Designing a minibinder against restriction endonuclease subunit R

The surface our binder covers consists of a helix, the loop leading into it and neighbouring strands, with hydrophobic side chains set among charged ones. It belongs to restriction endonuclease subunit R from a Bacteroidota bacterium, and the sequence may represent just one domain. All structures and effects here come from computational prediction, and none has been measured.

Target sequence: MFDALNFPSYSFQIQEADRKKMIFDVVRKKFVILTPEEWVRQHVLHHLIYDKAYSASLLAVETGIKFQGMIRRCDIVAYKNNEPYLLVECKAPHILLSPEVVAQIARYQSVLKVPYLFISNGIRHLCLKRNETGRIEMCEEIPHFL

Starting binder, a 66-residue design that presents two helices: QSEIADMLEALEAGYRWTVRRLKEAEADPGSTKEERDELRQLLVAWRKKIKEYRKALAIEEAAERQ

This is the structural model for those sequences.
């Protein structure tokens, strides 16, 4: 089984098919191949839903977002008031959260004017917010939806 | 504010976040030298990226002056 992450424990549906481990994605409503990165993604999804009160119906997983001629792929997008509210980038646990990783996704947040960004490899987490004056600063955790 | 300014602020936040990680590791008797050295190397990479964006921002601001 995969290693424990720096998240609460959650109940996952895990099965084996064709000698591959599969995990149920509660947003996409299907089993997907369980990789180290998928393990992180499913933890973030459960954290959003069960700890931060996000509705699964307002979450999109591995989606393409097109803004002003650019196509961006984001691991998770949470919507609020019909607009992107939180962008999430997941990495496998052994991947360091490097300046290159942050620069790539921060450009995405800047162009799309998204209030919150969360980057995680399941062990270490970085949350950024755009404050009331439009400046980018670190926040300690993902905001509760309400 | 401009995209360059947004990027610089995000990178500076990531740098401070990484400094916190290193300080935590230095205070933790259970941390390894390899872990601390890896974080120190990562901070070098952060400083380099921030320097690049500070330079880009200065150029942008100079171009906006009379």
């Amino acid at each position: 089984m995969f290693d424990a992450l720096n998240f609460p424990s959650y109940s996952f549906q895990i099965q084996e098919a064709d000698r591959k481990k599969m995990i149920f994605d509660v947003v996409r409503k299907k089993f997907v191949i369980l990789t180290p990165e998928e393990w992180v993604r499913q933890h973030v999804l459960h954290h959003l839903i069960y700890d931060k009160a996000y509705s699964a119906s307002l979450l999109a997983v591995e989606t393409g977002i097109k803004f002003q001629g650019m196509i961006r792929r984001c691991d998770i997008v949470a919507y609020k008031n019909n607009e992107p509210y939180l962008l999430v980038e997941c990495k496998a646990p052994h991947i360091l959260l490097s300046p290159e990783v942050v620069a790539q996704i921060a450009r995405y947040q800047s162009v799309l004017k998204v209030p919150y960004l969360f980057i995680s490899n399941g062990i270490r987490h970085l949350c950024l917010k755009r404050n009331e004056t439009g400046r980018i600063e670190m926040c300690e955790e993902i905001p509760h939806f309400l | 504010q401009s995209e360059i300014a947004d990027m610089l602020e995000a990178l500076e936040a990531g740098y401070r976040w990484t400094v916190r990680r290193l300080k935590e590791a230095e205070a933790d008797p259970g941390s390894t030298k390899e872990e601390r050295d890896e974080l120190r190397q990562l901070l070098v990479a952060w400083r380099k990226k921030i320097k690049e964006y500070r330079k880009a921002l200065a150029i942008e601001e100079a171009a906006e002056r009379q």

Below, residues numbered up to 66 are the binder's, and higher numbers are the target's. Each variant is built on the current lead and compared with it, beginning with the starting design.

1. Where does W46→I land relative to the current lead? Far below it, in the prediction. W46, on the binder's second helix, rests against the target's S98, P99 and V102. With isoleucine, the binder has no reliable placement, so there are no new contacts to inspect. A short, branched side chain probably cannot replace a broad ring over this proline. We keep tryptophan.

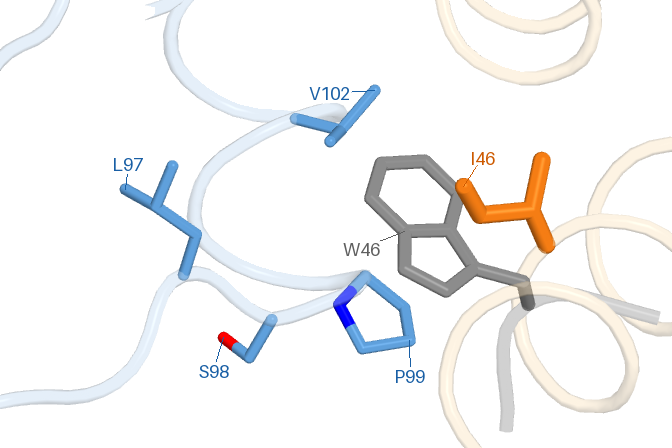
W46→I beside target L97, S98, P99 and V102, with the old side chain gray, the new one orange and target residues blue. Each close-up shows one of several predicted models, with close polar atoms joined by dashes; only those that persist from model to model count as bonds in the text.

2. Should we expect E24→T to boost binding? No, expect little change. E24, on the first helix, only grazes the target's R124, and threonine makes no lasting contact. There seems to be little to lose here, and the lead stands.

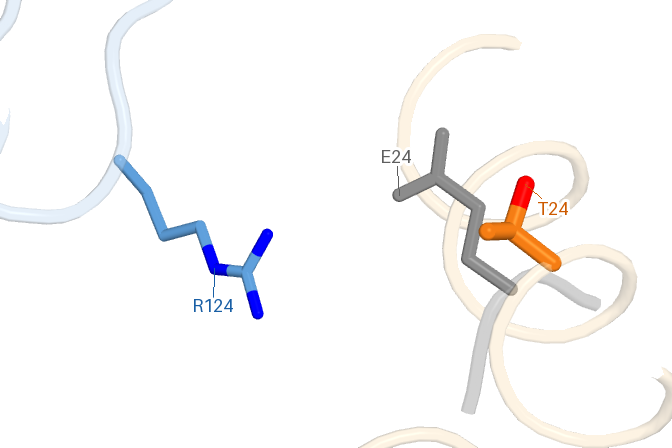
E24→T with target R124.

3. Should D6→F be avoided? Yes, predicted binding drops sharply. D6, early in the first helix, hydrogen-bonds to the target's S110, forms a salt bridge with R130 and lies against I136. Phenylalanine touches all three and Q109 too, but can make neither polar bond. Extra surface is apparently poor compensation, so aspartate stays.

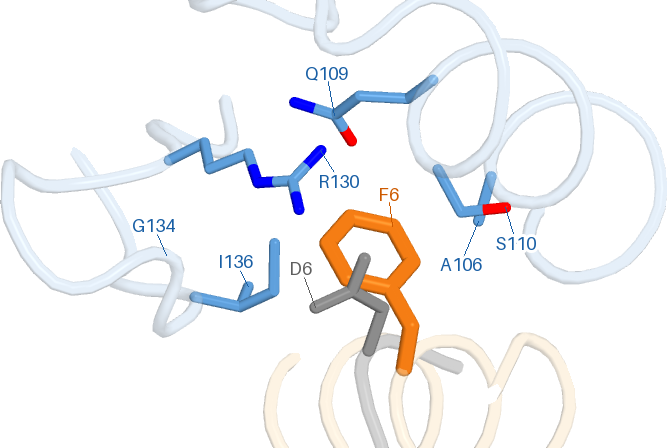
D6→F among target Q109, S110, R130 and I136.

4. Does E38→G strengthen the binder's hold? No, modelled binding stays roughly where it is. E38, on the second helix, merely brushes the target's L96, and glycine gives up that contact. The side chain looks peripheral, and the substitution is set aside.

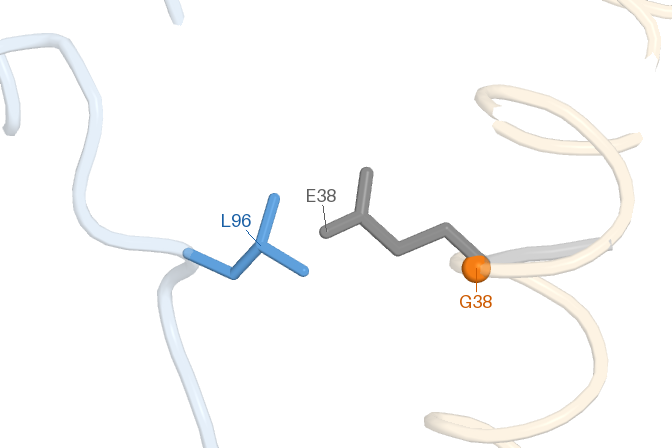
E38→G with target L96.

5. Is D6→E/E9→N/A45→Q likely to harm binding? Yes, harm is predicted, and the lead is unchanged. E6 keeps the bonds to S110 and R130 and adds a salt bridge with K113, though it leaves I136. On the first helix, N9 still touches I136 but loses glutamate's salt bridge with R135 and hydrogen bond to the I136 backbone. On the second, Q45 meets P99 as alanine does. The losses at position 9 are conspicuous, but three simultaneous substitutions cannot tell us which is responsible.

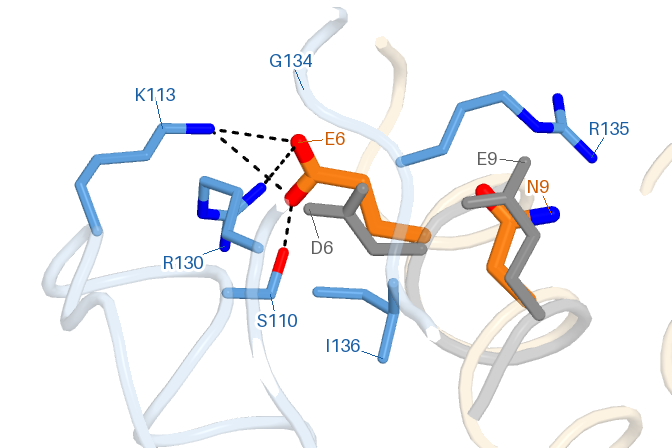
D6→E/E9→N near target S110, K113, R130, R135 and I136.

6. How would you classify E3→D/D6→P/E9→R: enhancing, reducing or neutral for affinity? Strongly reducing, by computation, and we discard it. The original acids pair with the target's R107, R130 and R135 respectively, whereas the variant yields no trustworthy complex. Aspartate shortens the reach, proline can disrupt a helix, and arginine brings positive charge toward R135. Any of these could contribute.

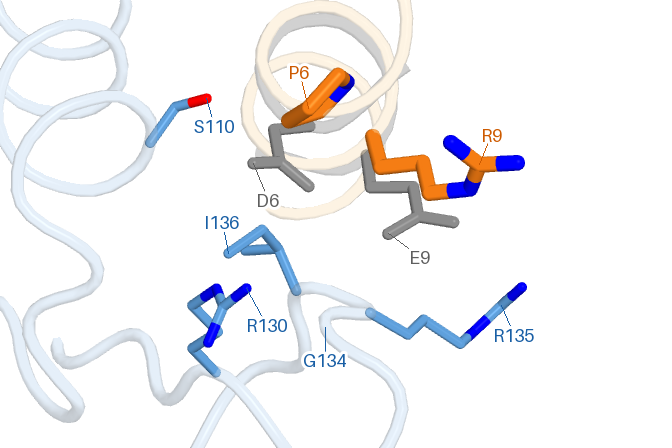
D6→P/E9→R near target S110, R130, R135 and I136.

7. Where does E3→Q/L11→V/G14→F fall against the current lead? Its predicted binding is much weaker, so it is dropped. In the lead's first helix, E3 pairs with R107, L11 covers P99 and A103, and G14 just reaches L126. Again the variant's position on the target is uncertain. A large ring replacing glycine may crowd the interface, but the lost charge and the shorter side chain at 11 are also candidates.

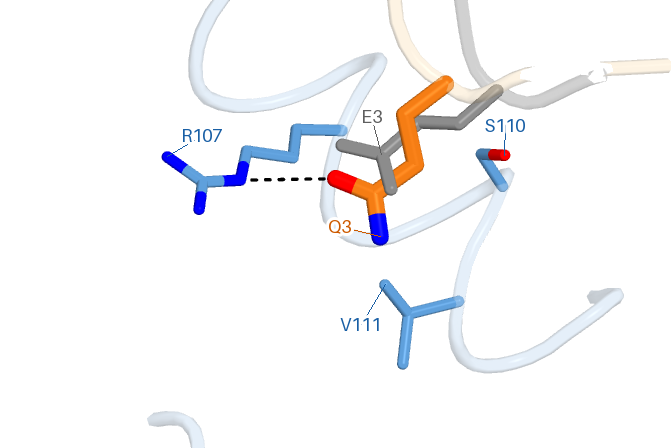
E3→Q near target R107, S110 and V111.

8. Can we expect a boost from Q1→S/D6→E/E38→S? No, the prediction hardly moves, and neither does the lead. Q1, at the binder's tip, skims G134, R135 and I136, while serine has no persistent contact. S38 grazes L96 as before. E6 preserves the bonds to S110 and R130, which suggests that either acid can serve at position 6.

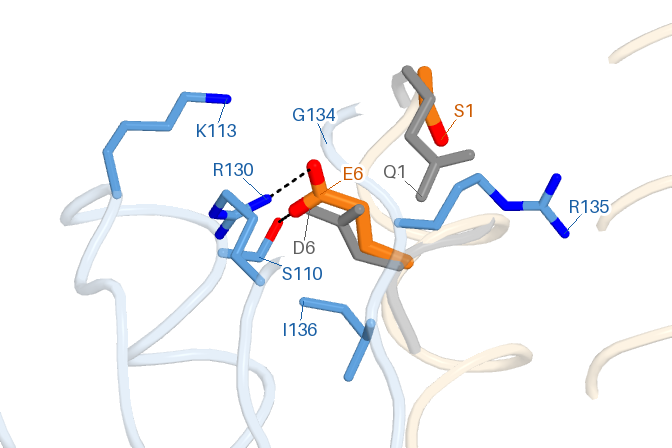
Q1→S/D6→E near target S110, R130, R135 and I136.

9. Is W17→Y a substitution to avoid? Not necessarily; it is predicted to be neutral. W17, midway along the first helix, lies on the target's R124, H125, L126 and M138 and hydrogen-bonds to the H125 backbone. Tyrosine does the same, losing only a contact with L97. Either aromatic ring with a hydrogen-bond donor seems adequate, and tryptophan remains.

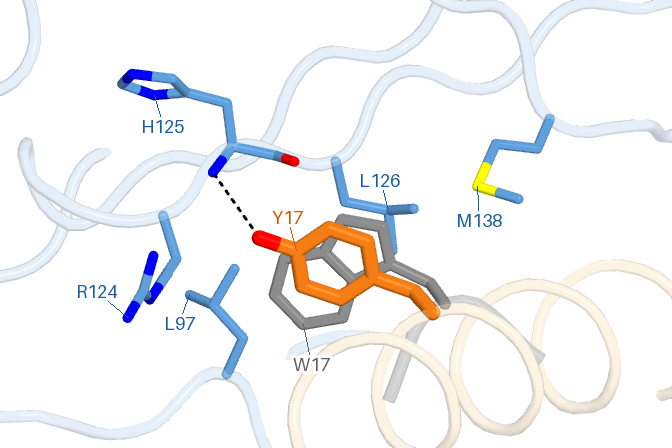
W17→Y against target L97, R124, H125, L126 and M138.

10. Does Q1→E/E3→F/E9→N tighten the binder's grip? No, computed binding is about the same, and the lead stays. F3 exchanges the R107 salt bridge for packing against R107, S110 and V111. N9 again loses R135, but E1 now forms a salt bridge with it, perhaps compensating. In this combination, at least, neither original acid is required.

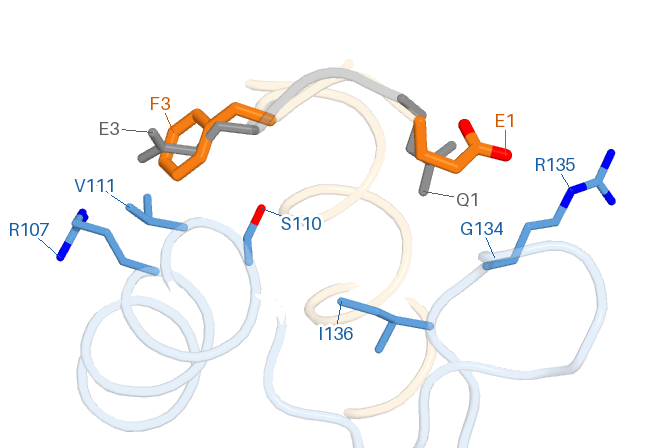
Q1→E/E3→F near target R107, S110, V111 and R135.

11. Is Y53→E likely to be harmful? Yes, binding is expected to weaken. Y53, on the second helix, hydrogen-bonds to the target's R107. You might expect glutamate to suit an arginine, yet it finds no stable partner, and the binder's M7 also loses contact with A106. Tyrosine's longer reach may be what matters, and we retain it.

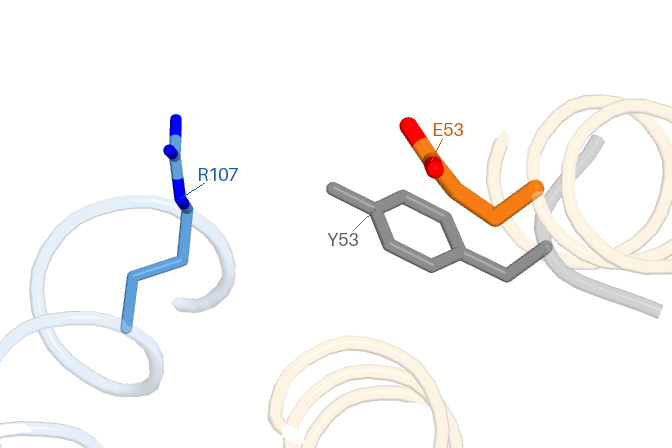
Y53→E with target R107.

12. Is R21→W affinity-enhancing, affinity-reducing or neutral? Enhancing, according to the prediction. R21, on the first helix, puts a positive charge beside the target's R124. Tryptophan keeps contact with R124 and extends to L97 and L126, plausibly replacing repulsion with hydrophobic packing. The binder's W17 gives up L97, R124 and its H125 hydrogen bond, while A13 and R16 gain M138. This variant becomes the current lead.

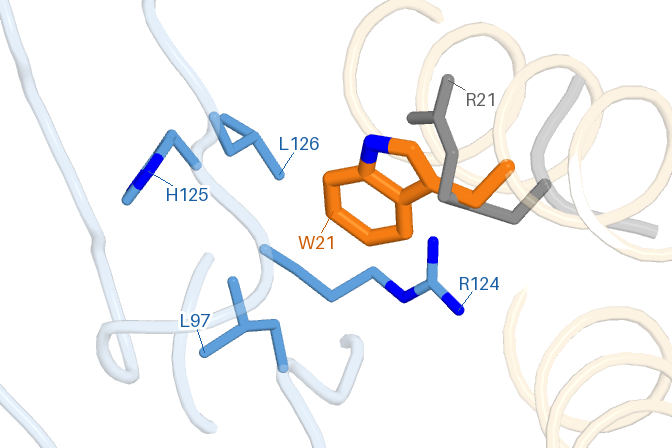
R21→W against target L97, R124, H125 and L126.

13. Where does E3→V/M7→Q/W46→Y land relative to that lead? Above it in predicted binding, so all three substitutions carry forward. V3 trades the R107 salt bridge for packing on R107 and S110. Q7, on the first helix, stays against A106 and R107 and adds a hydrogen bond to the A103 backbone. Y46 keeps tryptophan's contacts with S98, P99 and V102 and hydrogen-bonds to the L97 backbone. Satisfying backbone groups without sacrificing that packing is a reasonable explanation, but no single substitution can take the credit.

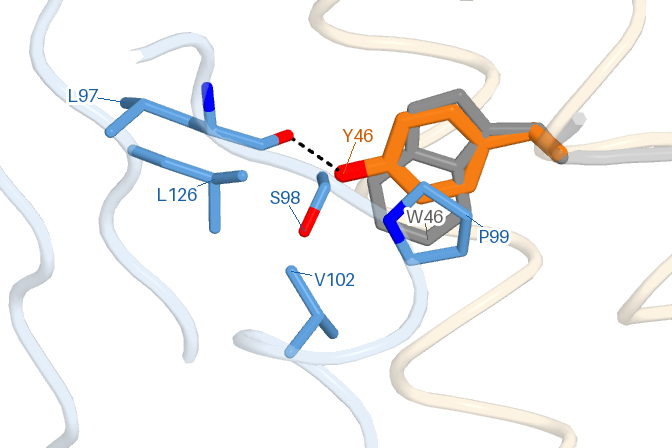
W46→Y against target L97, S98, P99 and V102.

14. Should we expect E35→F to improve binding? No, expect a decline. In the current lead, E35 on the second helix forms a salt bridge with the target's R124. Phenylalanine loses it and only skims L96, while the binder's W17 shifts back toward its earlier contacts. The charge pair probably helps, so glutamate stays.

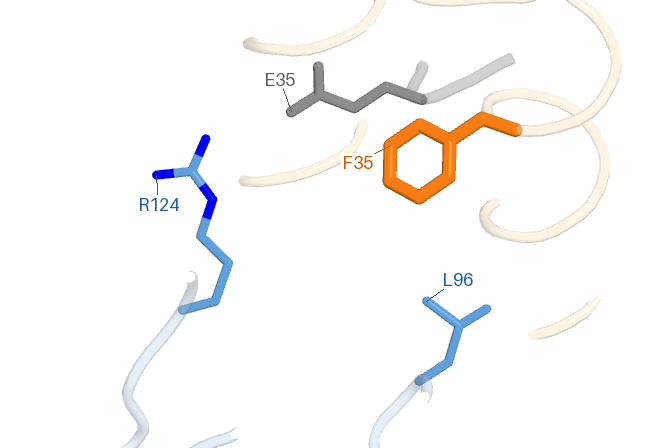
E35→F between target L96 and R124.

15. Should E9→L be avoided? Not necessarily; its modelled effect is neutral. Leucine cannot form the R135 salt bridge or the hydrogen bond to the I136 backbone, but it still lies against both residues. Hydrophobic contact can apparently stand in for those bonds. With no gain, the lead keeps E9.

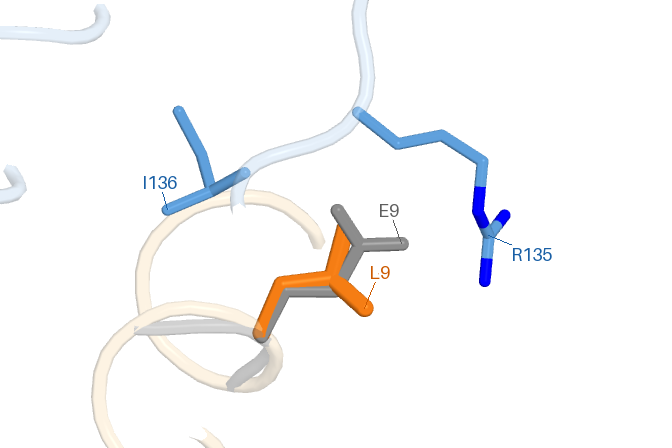
E9→L with target R135 and I136.

16. Does E9→I strengthen the binder's hold? No, predicted binding weakens, and we pass it over. Isoleucine touches I136 but misses R135, and contacts slip elsewhere, including W21 with L126 and Y53 with A103. It has the same atoms as leucine but branches nearer the backbone, which may limit its reach and suit the helix less well.

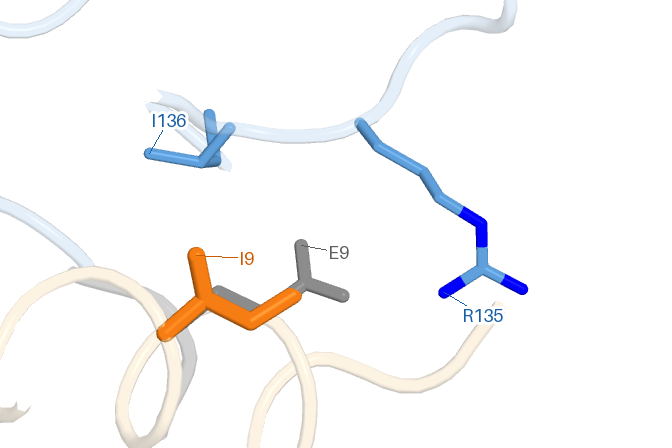
E9→I with target R135 and I136.

17. Is E24→Q likely to hurt binding? No, it is likely neutral. Neither side chain holds a contact with the target, and although the binder's W21 regains L97, the outcome barely changes. As with threonine, position 24 appears tolerant, and the lead stands.

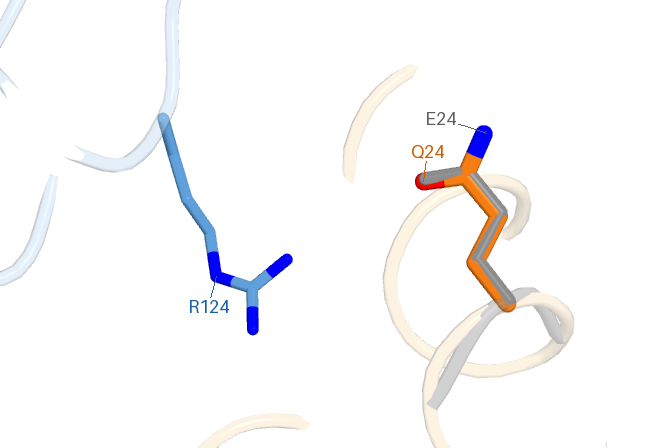
E24→Q with target R124.

The best design overall is variant 13, which carries E3→V/M7→Q/R21→W/W46→Y. It is predicted to bind far better than the starting design, with a confidently modelled interface.

Final binder: QSVIADQLEALEAGYRWTVRWLKEAEADPGSTKEERDELRQLLVAYRKKIKEYRKALAIEEAAERQ

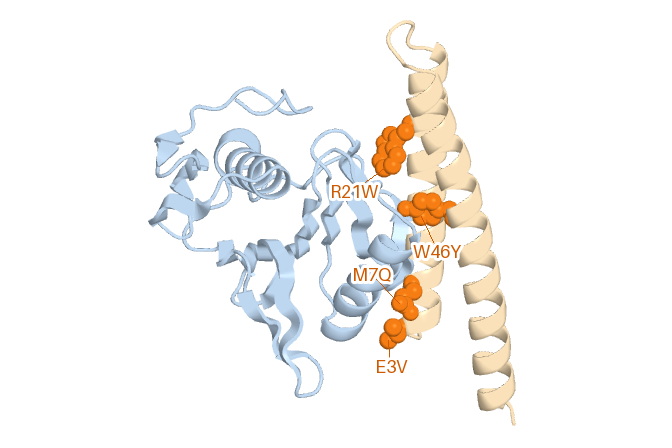
The final complex, with the target pale blue, the binder pale orange and side chains that differ from the start as orange spheres.

So what does this target want? The predictions favor aromatic side chains at binder positions 17 and 21, over the strand surface formed by R124, L126 and M138, and another at 46 over P99 and V102. They favor an acid at 6 for S110 and R130, glutamate at 35 for R124, and tyrosine at 53 by the target's helix. L11 also packs on that helix, and V3 and Q7 are supported as a set with Y46. Position 9 accepts glutamate or leucine, both of which reach R135 and I136, while 24 and 38 seem to matter little.

The predictions argue against a positive charge at 21, isoleucine at 9 or 46, phenylalanine at 6 or 35, and glutamate at 53. Proline at 6, arginine at 9 and phenylalanine at 14 deserve caution, though each appears only alongside other substitutions.